Mutations at the interface of a nanobody and a Nudix hydrolase domain

A phenylalanine next to the N terminus of the target, a Nudix hydrolase domain-containing protein, marked the site studied here. It lay on a strand, and the nanobody's CDR3 loop was modelled against it. All structures and binding outcomes below came from computation, and none was measured.

Target: MFVLAWVTLEGEQKRKLGDGGKVVFVEHPKRGWEIPGGHLEPGETPEQALLRELKEETGLDGIIRHWNKEYYPKGWVAHVTTQVAEPEQWSVNDDKVRTVKWWDEIPPLIEWTREEFSDLTDWCFNL

Starting nanobody: QVQLQESGGGLVQAGGSLRLSCAASGSIHGIKAMGWYRQAPGKEREFVATITRDGITNYADSVKGRFTISRDNAKNTVYLQMNSLKPEDTAVYYCAVEWSPPFDPDDVDTYWGQGTQVTVSS

Backbone model:
């Protein structure tokens, strides 16, 4: 089982990517831009895994607001809000993360699909 | 969840043809490959053919030249055209989908259809 974080800034009006919304992405050296997340470790709850992966990959803390348990067959996507607005680029202690950034549009992709992020931004907008 | 809907099985005389179809729906993002396996009574499930998202095909030696796999990426549907059928091709044919999380393409899971019977009479 895996978990993924759709991270938005707390207190902002809901908007879609490409229509004034912003979402945190992380850049993997080989896979390109993606959202934070990973597999559950033994003994973790989905909430523990999600917040651990978010902290490791972005340095952010956040509050889980909603779960999408149906989009992926063995994984859940969380809408997470954070109070932290960072500069365009962060440094993190994770060699799998090149860059962490707020994007206001779907970033250039390698492994991930535009449909995934289009579907997730629509999902979050309708919460 | 990934749902698989198979069709096209049945009874056919040796030398005949059948075309199997399998449509994938639901959580289709992360599907890397689609394919077919078969299981005859009292035997282990065996590989028949696969096709990747990019159209790269692979076949079992026993079916090369007789079976053709294809896919329609827009419909997430895989097809198996089976020509020159032999009694030895009699089996339950299973649609299979190889799926990976988008952040871990090396973590491959396989999802199976319910199977469709193919019976080749002499």
């Amino acid at each position: 089982m895996f978990v993924l974080a759709w991270v938005t800034l707390e207190g902002e009006q809901k908007r879609k990517l490409g229509d004034g919304g912003k979402v945190v992405f992380v850049e993997h050296p080989k896979r390109g831009w993606e959202i934070p997340g990973g597999h559950l470790e033994p003994g973790e709850t989905p909430e523990q895994a999600l917040l651990r992966e978010l902290k490791e990959e972005t340095g952010l803390d956040g509050i889980i607001r909603h779960w999408n348990k149906e989009y992926y067959p063995k994984g859940w996507v969380a809408h997470v809000t954070t109070q932290v607005a960072e500069p365009e680029q962060w440094s993190v202690n994770d060699d799998k993360v090149r860059t962490v950034k707020w994007w206001d549009e779907i970033p250039p992709l390698i492994e991930w699909t535009r449909e995934e992020f289009s579907d997730l931004t629509d999902w979050c907008f309708n919460l | 969840q990934v749902q698989l809907q198979e069709s096209g099985g049945g009874l056919v005389q040796a030398g005949g043809s059948l075309r199997l179809s399998c449509a994938a729906s639901g959580s289709i993002h992360g599907i890397k490959a689609m394919g077919w396996y078969r299981q005859a009574p009292g035997k282990e499930r065996e590989f028949v053919a696969t096709i990747t998202r990019d159209g790269i095909t692979n076949y079992a030696d026993s079916v090369k030249g007789r079976f053709t796999i294809s896919r329609d990426n827009a419909k997430n549907t895989v097809y198996l055209q089976m020509n020159s059928l032999k009694p030895e091709d009699t089996a339950v044919y299973y649609c299979a989908v190889e799926w990976s999380p988008p952040f871990d393409p090396d973590d491959v899971d396989t999802y199976w259809g319910q199977g469709t019977q193919v019976t080749v009479s002499s």

Residues were numbered sequentially along each chain, without an antibody numbering scheme. Every mutation was made in the nanobody, and each step was compared with the baseline, the best design up to that point.

Step 1. Ser27Val altered a CDR1 serine that hydrogen-bonded to the backbone of target Glu70 and Tyr71 and lay against Tyr72 and Pro73. Predicted binding was essentially unchanged, and the serine stayed. Valine packed on target Tyr71 and Tyr72, which may have roughly repaid the loss of the hydroxyl's hydrogen bonds.

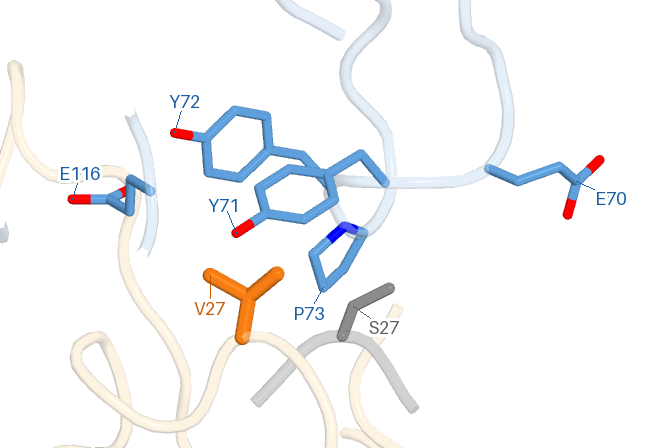
Ser27Val beside target Glu70, Tyr71, Tyr72 and Pro73, with the old side chain in gray, the new one in orange and target residues in blue. Throughout, dashed lines are the polar contacts of just the one model drawn; the text follows the consensus of the predictions, so the two can differ.

Step 2. Phe103Trp + Asp107Glu enlarged two CDR3 residues. Phe103 had rested on target Phe2, Leu4, Gly38 and His39, with its backbone hydrogen-bonded to Arg31, while Asp107 had hydrogen-bonded to His39. Computed binding went down sharply, and the pair was dropped. No reliable complex was predicted. The indole may have been too large for the space, although the longer acid could also have contributed.

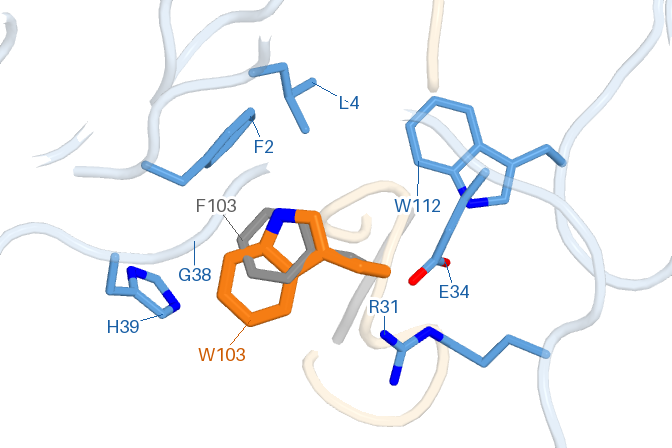
Phe103Trp among target Phe2, Leu4, Arg31, Gly38, His39 and Trp112.

Step 3. Pro101Leu + Tyr111Lys replaced the CDR3 residues lying on target Phe2 and Pro73, respectively. The variant came out far behind in the prediction and was discarded. Its placement on the target was uncertain. Losing the proline could have loosened the loop, and lysine would have brought a positive charge near target Lys74, but these effects could not be separated.

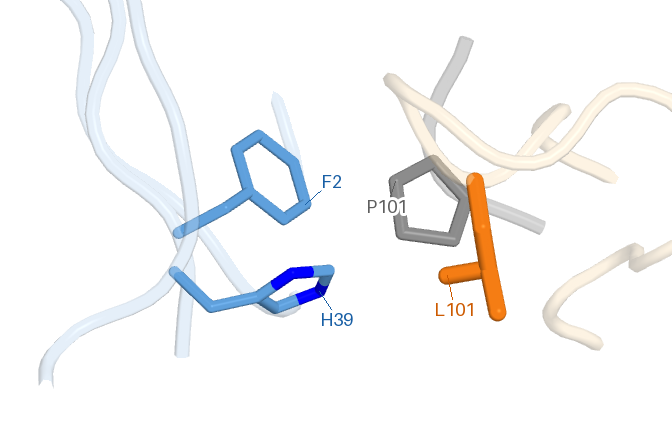
Pro101Leu near target Phe2 and His39.

Step 4. His29Leu + Phe103Leu removed two rings. In CDR1, His29 had hydrogen-bonded to target Tyr71 and touched Glu115 and Glu116, and Phe103 had occupied the patch around Phe2 and Leu4. Predicted binding was much weaker, so the baseline stood. The model settled on no dependable arrangement. Leucine offered neither the histidine's hydrogen bonding nor the phenylalanine's flat face, and either loss might have mattered.

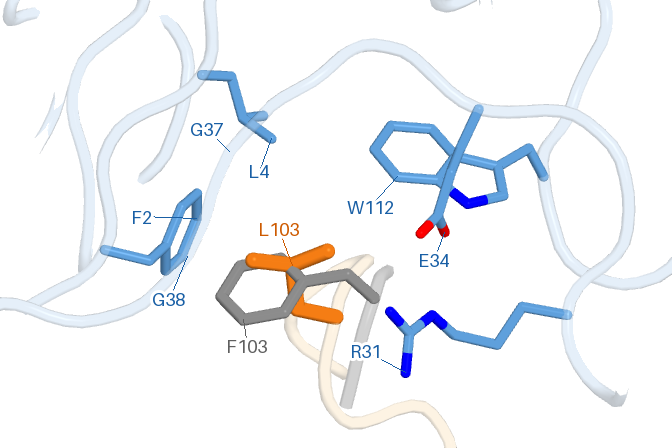
Phe103Leu with target Phe2, Leu4, Arg31, Gly37, Gly38 and Trp112.

Step 5. Ser27Leu + Phe103Asp changed the serine bonded to the backbone of target Glu70 and Tyr71, along with the ring on Phe2 and Leu4. Computed binding went down, and neither mutation was kept. Leu27 touched target Pro73. Asp103 gave up the ring's packing and hydrogen-bonded to target His39, while nanobody Asp104 lost its own bond to that histidine. Nanobody Pro101 and Pro102 gained contact with target His39 and Phe2, respectively, which perhaps cushioned the loss.

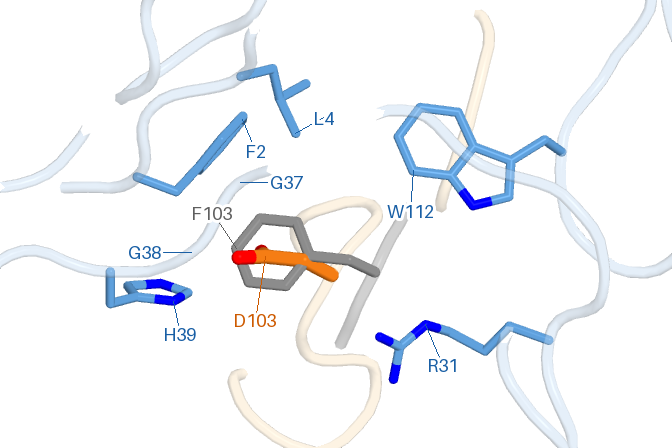
Phe103Asp with target Phe2, Leu4, Arg31, Gly38 and His39.

Step 6. Pro102Ala + Asp109Glu involved a CDR3 proline against target Tyr72 and Trp112 and an aspartate salt-bridged to Lys74. The prediction placed the variant about level with the baseline, which was retained. Ala102 touched target Glu111 and Trp112, and Glu109 preserved the salt bridge, although nanobody Val2 left target Pro73. Both replacements apparently did much the same work as the originals.

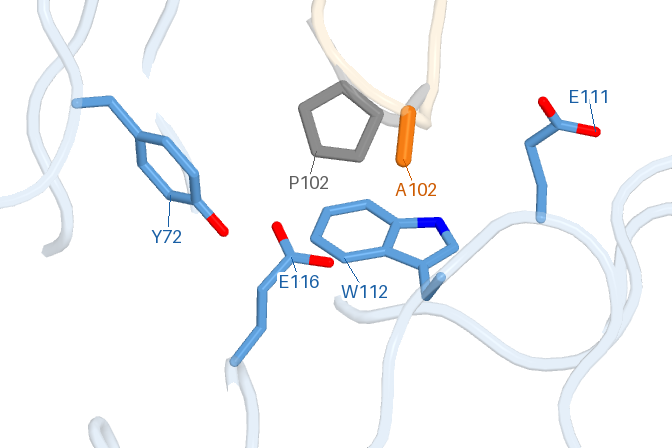
Pro102Ala beside target Tyr72, Glu111 and Trp112.

Step 7. Asp109Tyr + Tyr111Leu exchanged the salt-bridge partner of target Lys74 and the ring on Pro73. Predicted binding was stronger, and this design became the baseline. Tyr109 lay against Lys74, and Leu111 maintained the Pro73 contact. Nanobody Gln1 gained packing on target Glu70 and a backbone hydrogen bond with Tyr71. His29 moved from target Glu116 to Thr113, and Ser27 lost its Glu70 bond and Pro73 contact. A ring along the lysine's hydrocarbon stem may have been worth more than the charge pair, but the leucine or the new N-terminal contacts could equally explain the gain.

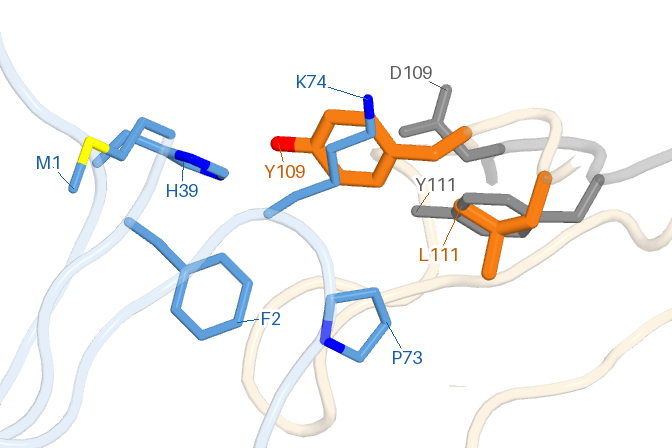
Asp109Tyr + Tyr111Leu near target Phe2, His39, Pro73 and Lys74.

Step 8. His29Phe + Pro102Gly replaced the histidine on target Thr113 and the proline on Tyr72 and Trp112. The pair fell far behind in the prediction and was set aside. Phe29 touched target Thr113, Glu115 and Glu116, whereas Gly102 only grazed its surroundings, and nanobody Phe103 gained contact with target Trp112. Since alanine had been tolerated at 102 in step 6, the cost may have come from glycine's flexibility and missing side chain, or from a nonpolar ring beside acidic residues.

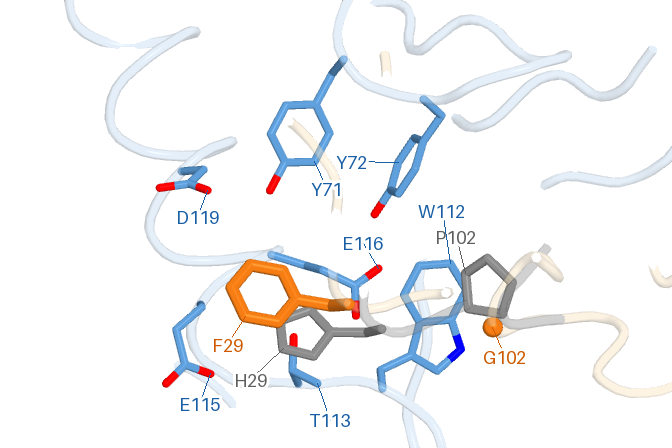
His29Phe + Pro102Gly with target Tyr71, Tyr72, Trp112, Thr113, Glu115 and Glu116.

Step 9. Asp107His + Tyr109Phe changed the aspartate hydrogen-bonded to target His39 and the tyrosine on Lys74. Computed binding went up, and both mutations were carried forward. His107 packed on His39 without the hydrogen bond. Phe109 reached target Phe2 as well as Lys74, and nanobody Leu111 also met Lys74. More continuous nonpolar packing was a plausible cause, though neither mutation was tested alone.

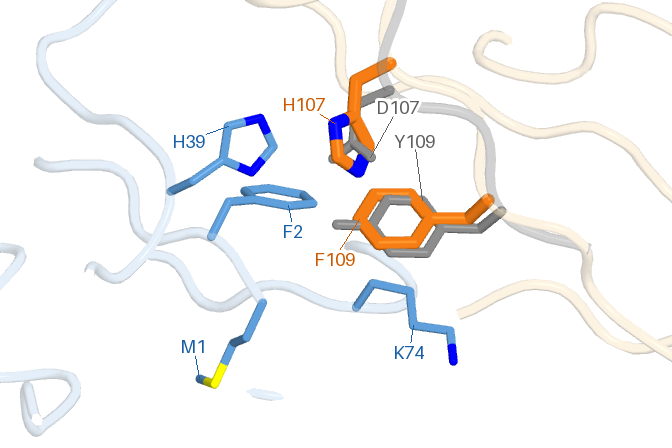
Asp107His + Tyr109Phe beside target Met1, Phe2, His39 and Lys74.

Step 10. Ser27Val was applied to the current baseline, in which the serine hydrogen-bonded to the backbone of target Tyr71. The variant came out ahead in the prediction and was adopted. Valine again packed on target Tyr71 and Tyr72, while nanobody Gln1 lost a bond to the backbone of target Lys69. The contrast with step 1 probably reflected context: the serine had already surrendered its Glu70 bond and Pro73 contact, so replacing it cost less.

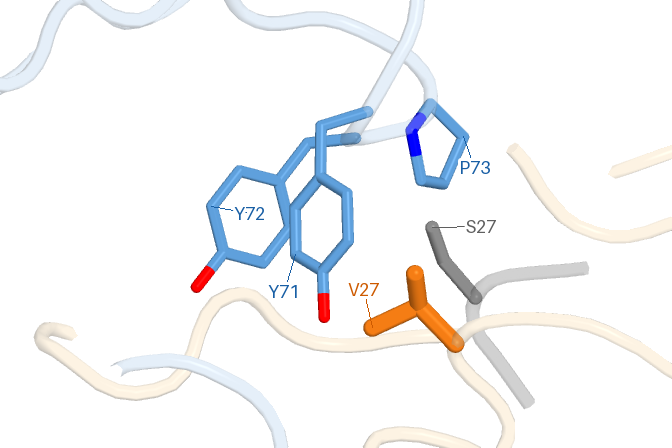
Ser27Val against target Tyr71, Tyr72 and Pro73.

Step 11. His29Tyr + Pro105Arg altered the histidine, now touching target Thr113 and bonded to the backbone of Glu111, and a CDR3 proline on Arg31. Predicted binding was weaker, leaving the baseline in place. Tyr29 touched target Thr113 and Glu116 but lacked the backbone bond. Arg105 formed a salt bridge with target Glu111, and nanobody Phe103 gained contact with target Trp112. These additions apparently did not make up for the lost hydrogen bond, the proline's packing and rigidity, or both.

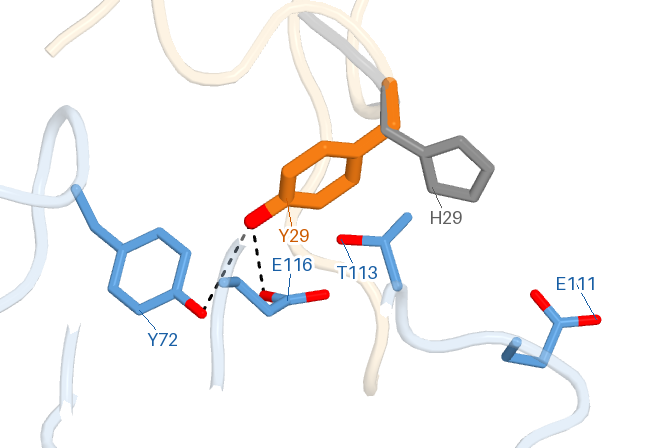
His29Tyr near target Tyr72, Glu111, Thr113 and Glu116.

Step 12. Pro101Trp + His107Leu replaced the CDR3 residues resting on target Phe2 and His39, respectively. Computed binding dropped steeply, and the pair was rejected. No trustworthy bound structure emerged. Tryptophan may have crowded Phe2 or reshaped the loop, and the loss of the ring at 107 may have added to the effect.

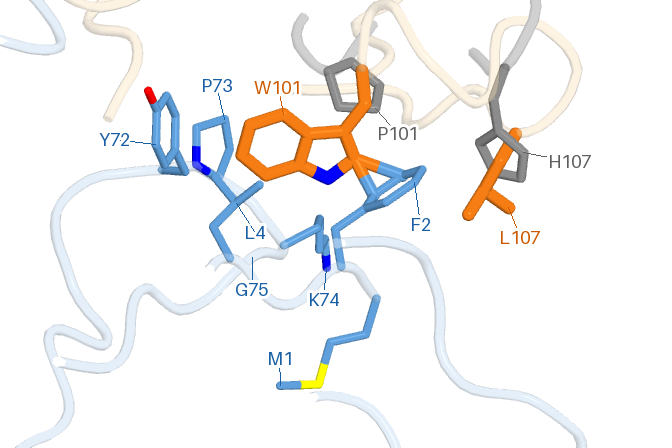
Pro101Trp + His107Leu with target Met1, Phe2, Leu4, Tyr72, Pro73 and Lys74.

Step 13. Phe103Leu, on its own, changed the ring seated on target Phe2, Leu4, Gly38 and His39. Predicted binding was far weaker, and phenylalanine was retained. Leucine still touched Phe2, Leu4 and Gly38 and reached Gly37 and Trp112, but lost His39 and the backbone bond to Arg31. Nanobody Asp104 and His107 also let go of target His39, and Phe109 left target Phe2. The ring therefore seemed to position the surrounding loop. Hydrophobicity alone was a poor explanation, since the aspartate variant in step 5 had suffered less, albeit in a different background.

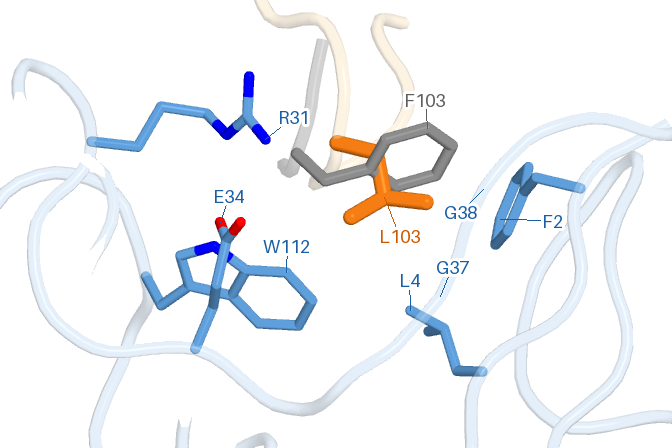
Phe103Leu among target Phe2, Leu4, Arg31, Gly37, Gly38 and Trp112.

Step 14. Thr110Asn changed a CDR3 residue that only brushed target Lys74. Computed binding scarcely moved, and the threonine stayed. Asparagine was just as peripheral, so there was probably little to gain or lose.

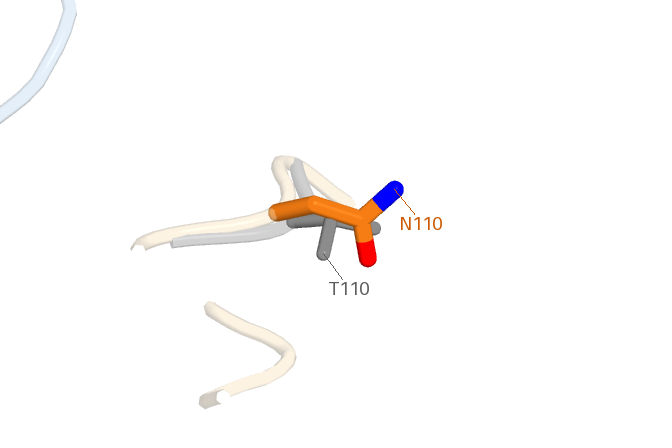
Thr110Asn, with no target residue close enough to be drawn.

Step 15. Pro101Lys + Leu111Met replaced the proline on target Phe2 and the leucine on Pro73 and Lys74. The variant finished far behind in the prediction and was not kept. The nanobody shifted, and neither new residue held a consistent contact. Its Val27 and His29 moved onto target Glu70, while Gln1 lost its backbone bonds with Glu70 and Tyr71. A flexible, charged residue at 101 may have unseated CDR3, though the methionine could not be excluded.

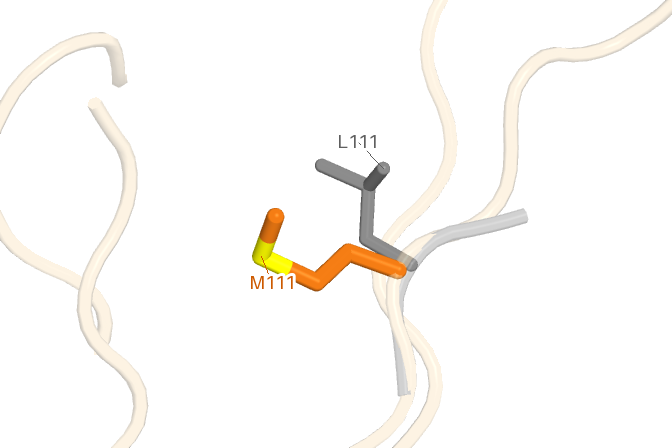
Leu111Met, with the baseline nanobody superposed on the variant's pose and no target residue near enough to be drawn.

Step 16. Trp99Asn + Pro101Arg changed a CDR3 tryptophan spanning target Phe2, Tyr72 and Pro73, and the proline on Phe2. Computed binding went down heavily, and the baseline was unchanged. The complex could not be modelled with confidence. Both mutations put polar groups where nonpolar rings had met the target, and either could have been responsible.

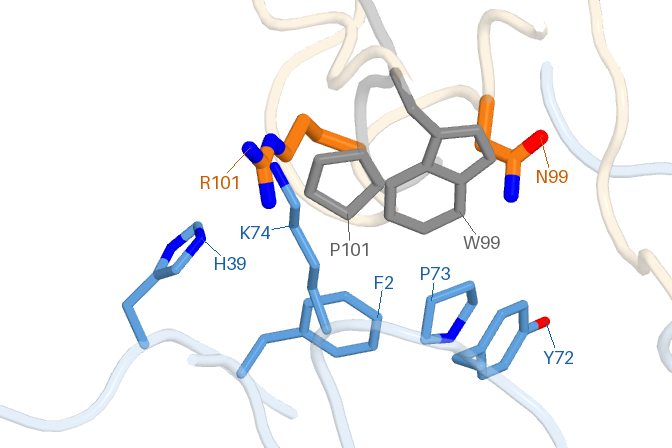
Trp99Asn + Pro101Arg near target Phe2, His39, Tyr72, Pro73 and Lys74.

The best design was that of step 10, which differed from the start by Ser27Val + Asp107His + Asp109Phe + Tyr111Leu. Its predicted binding was far stronger than that of the starting nanobody, and its interface was modelled with confidence.

Final nanobody: QVQLQESGGGLVQAGGSLRLSCAASGVIHGIKAMGWYRQAPGKEREFVATITRDGITNYADSVKGRFTISRDNAKNTVYLQMNSLKPEDTAVYYCAVEWSPPFDPDHVFTLWGQGTQVTVSS

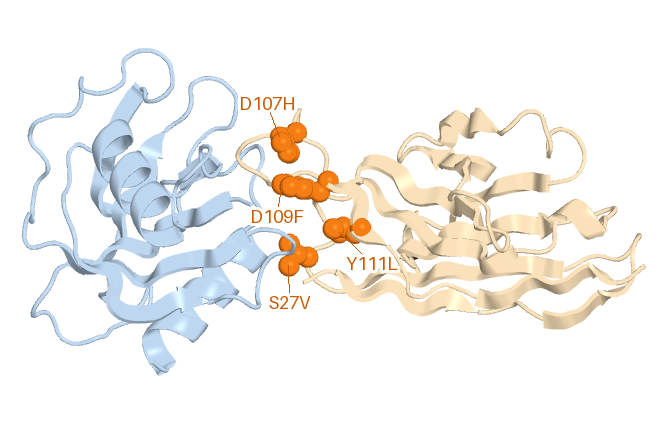
The whole final complex, with the target in pale blue, the nanobody in pale orange and the side chains that differ from the start as orange spheres.

Overall, the predictions favored nonpolar rings gathered around target Phe2, supplied by nanobody Trp99, Pro101, Phe103 and Phe109. The evidence was clearest for phenylalanine at 103, which also covered target Leu4, Gly38 and His39. Target His39 was met by a hydrogen bond from nanobody Asp104 and packing from His107. Along the target loop from Glu70 to Lys74, the predictions favored valine at 27, an uncharged ring at 109 and leucine at 111, with Gln1 supplying backbone hydrogen bonds. The salt bridge to target Lys74 was dispensable, position 110 tolerated asparagine, and position 102 tolerated alanine in the pair tested.

The predictions argued against replacing Phe103, even with leucine. Every variant lacking Pro101 or His29 also came out behind, as did those with asparagine at 99, glycine at 102 or arginine at 105. Those changes always had a partner mutation, so the case for avoiding each was less certain.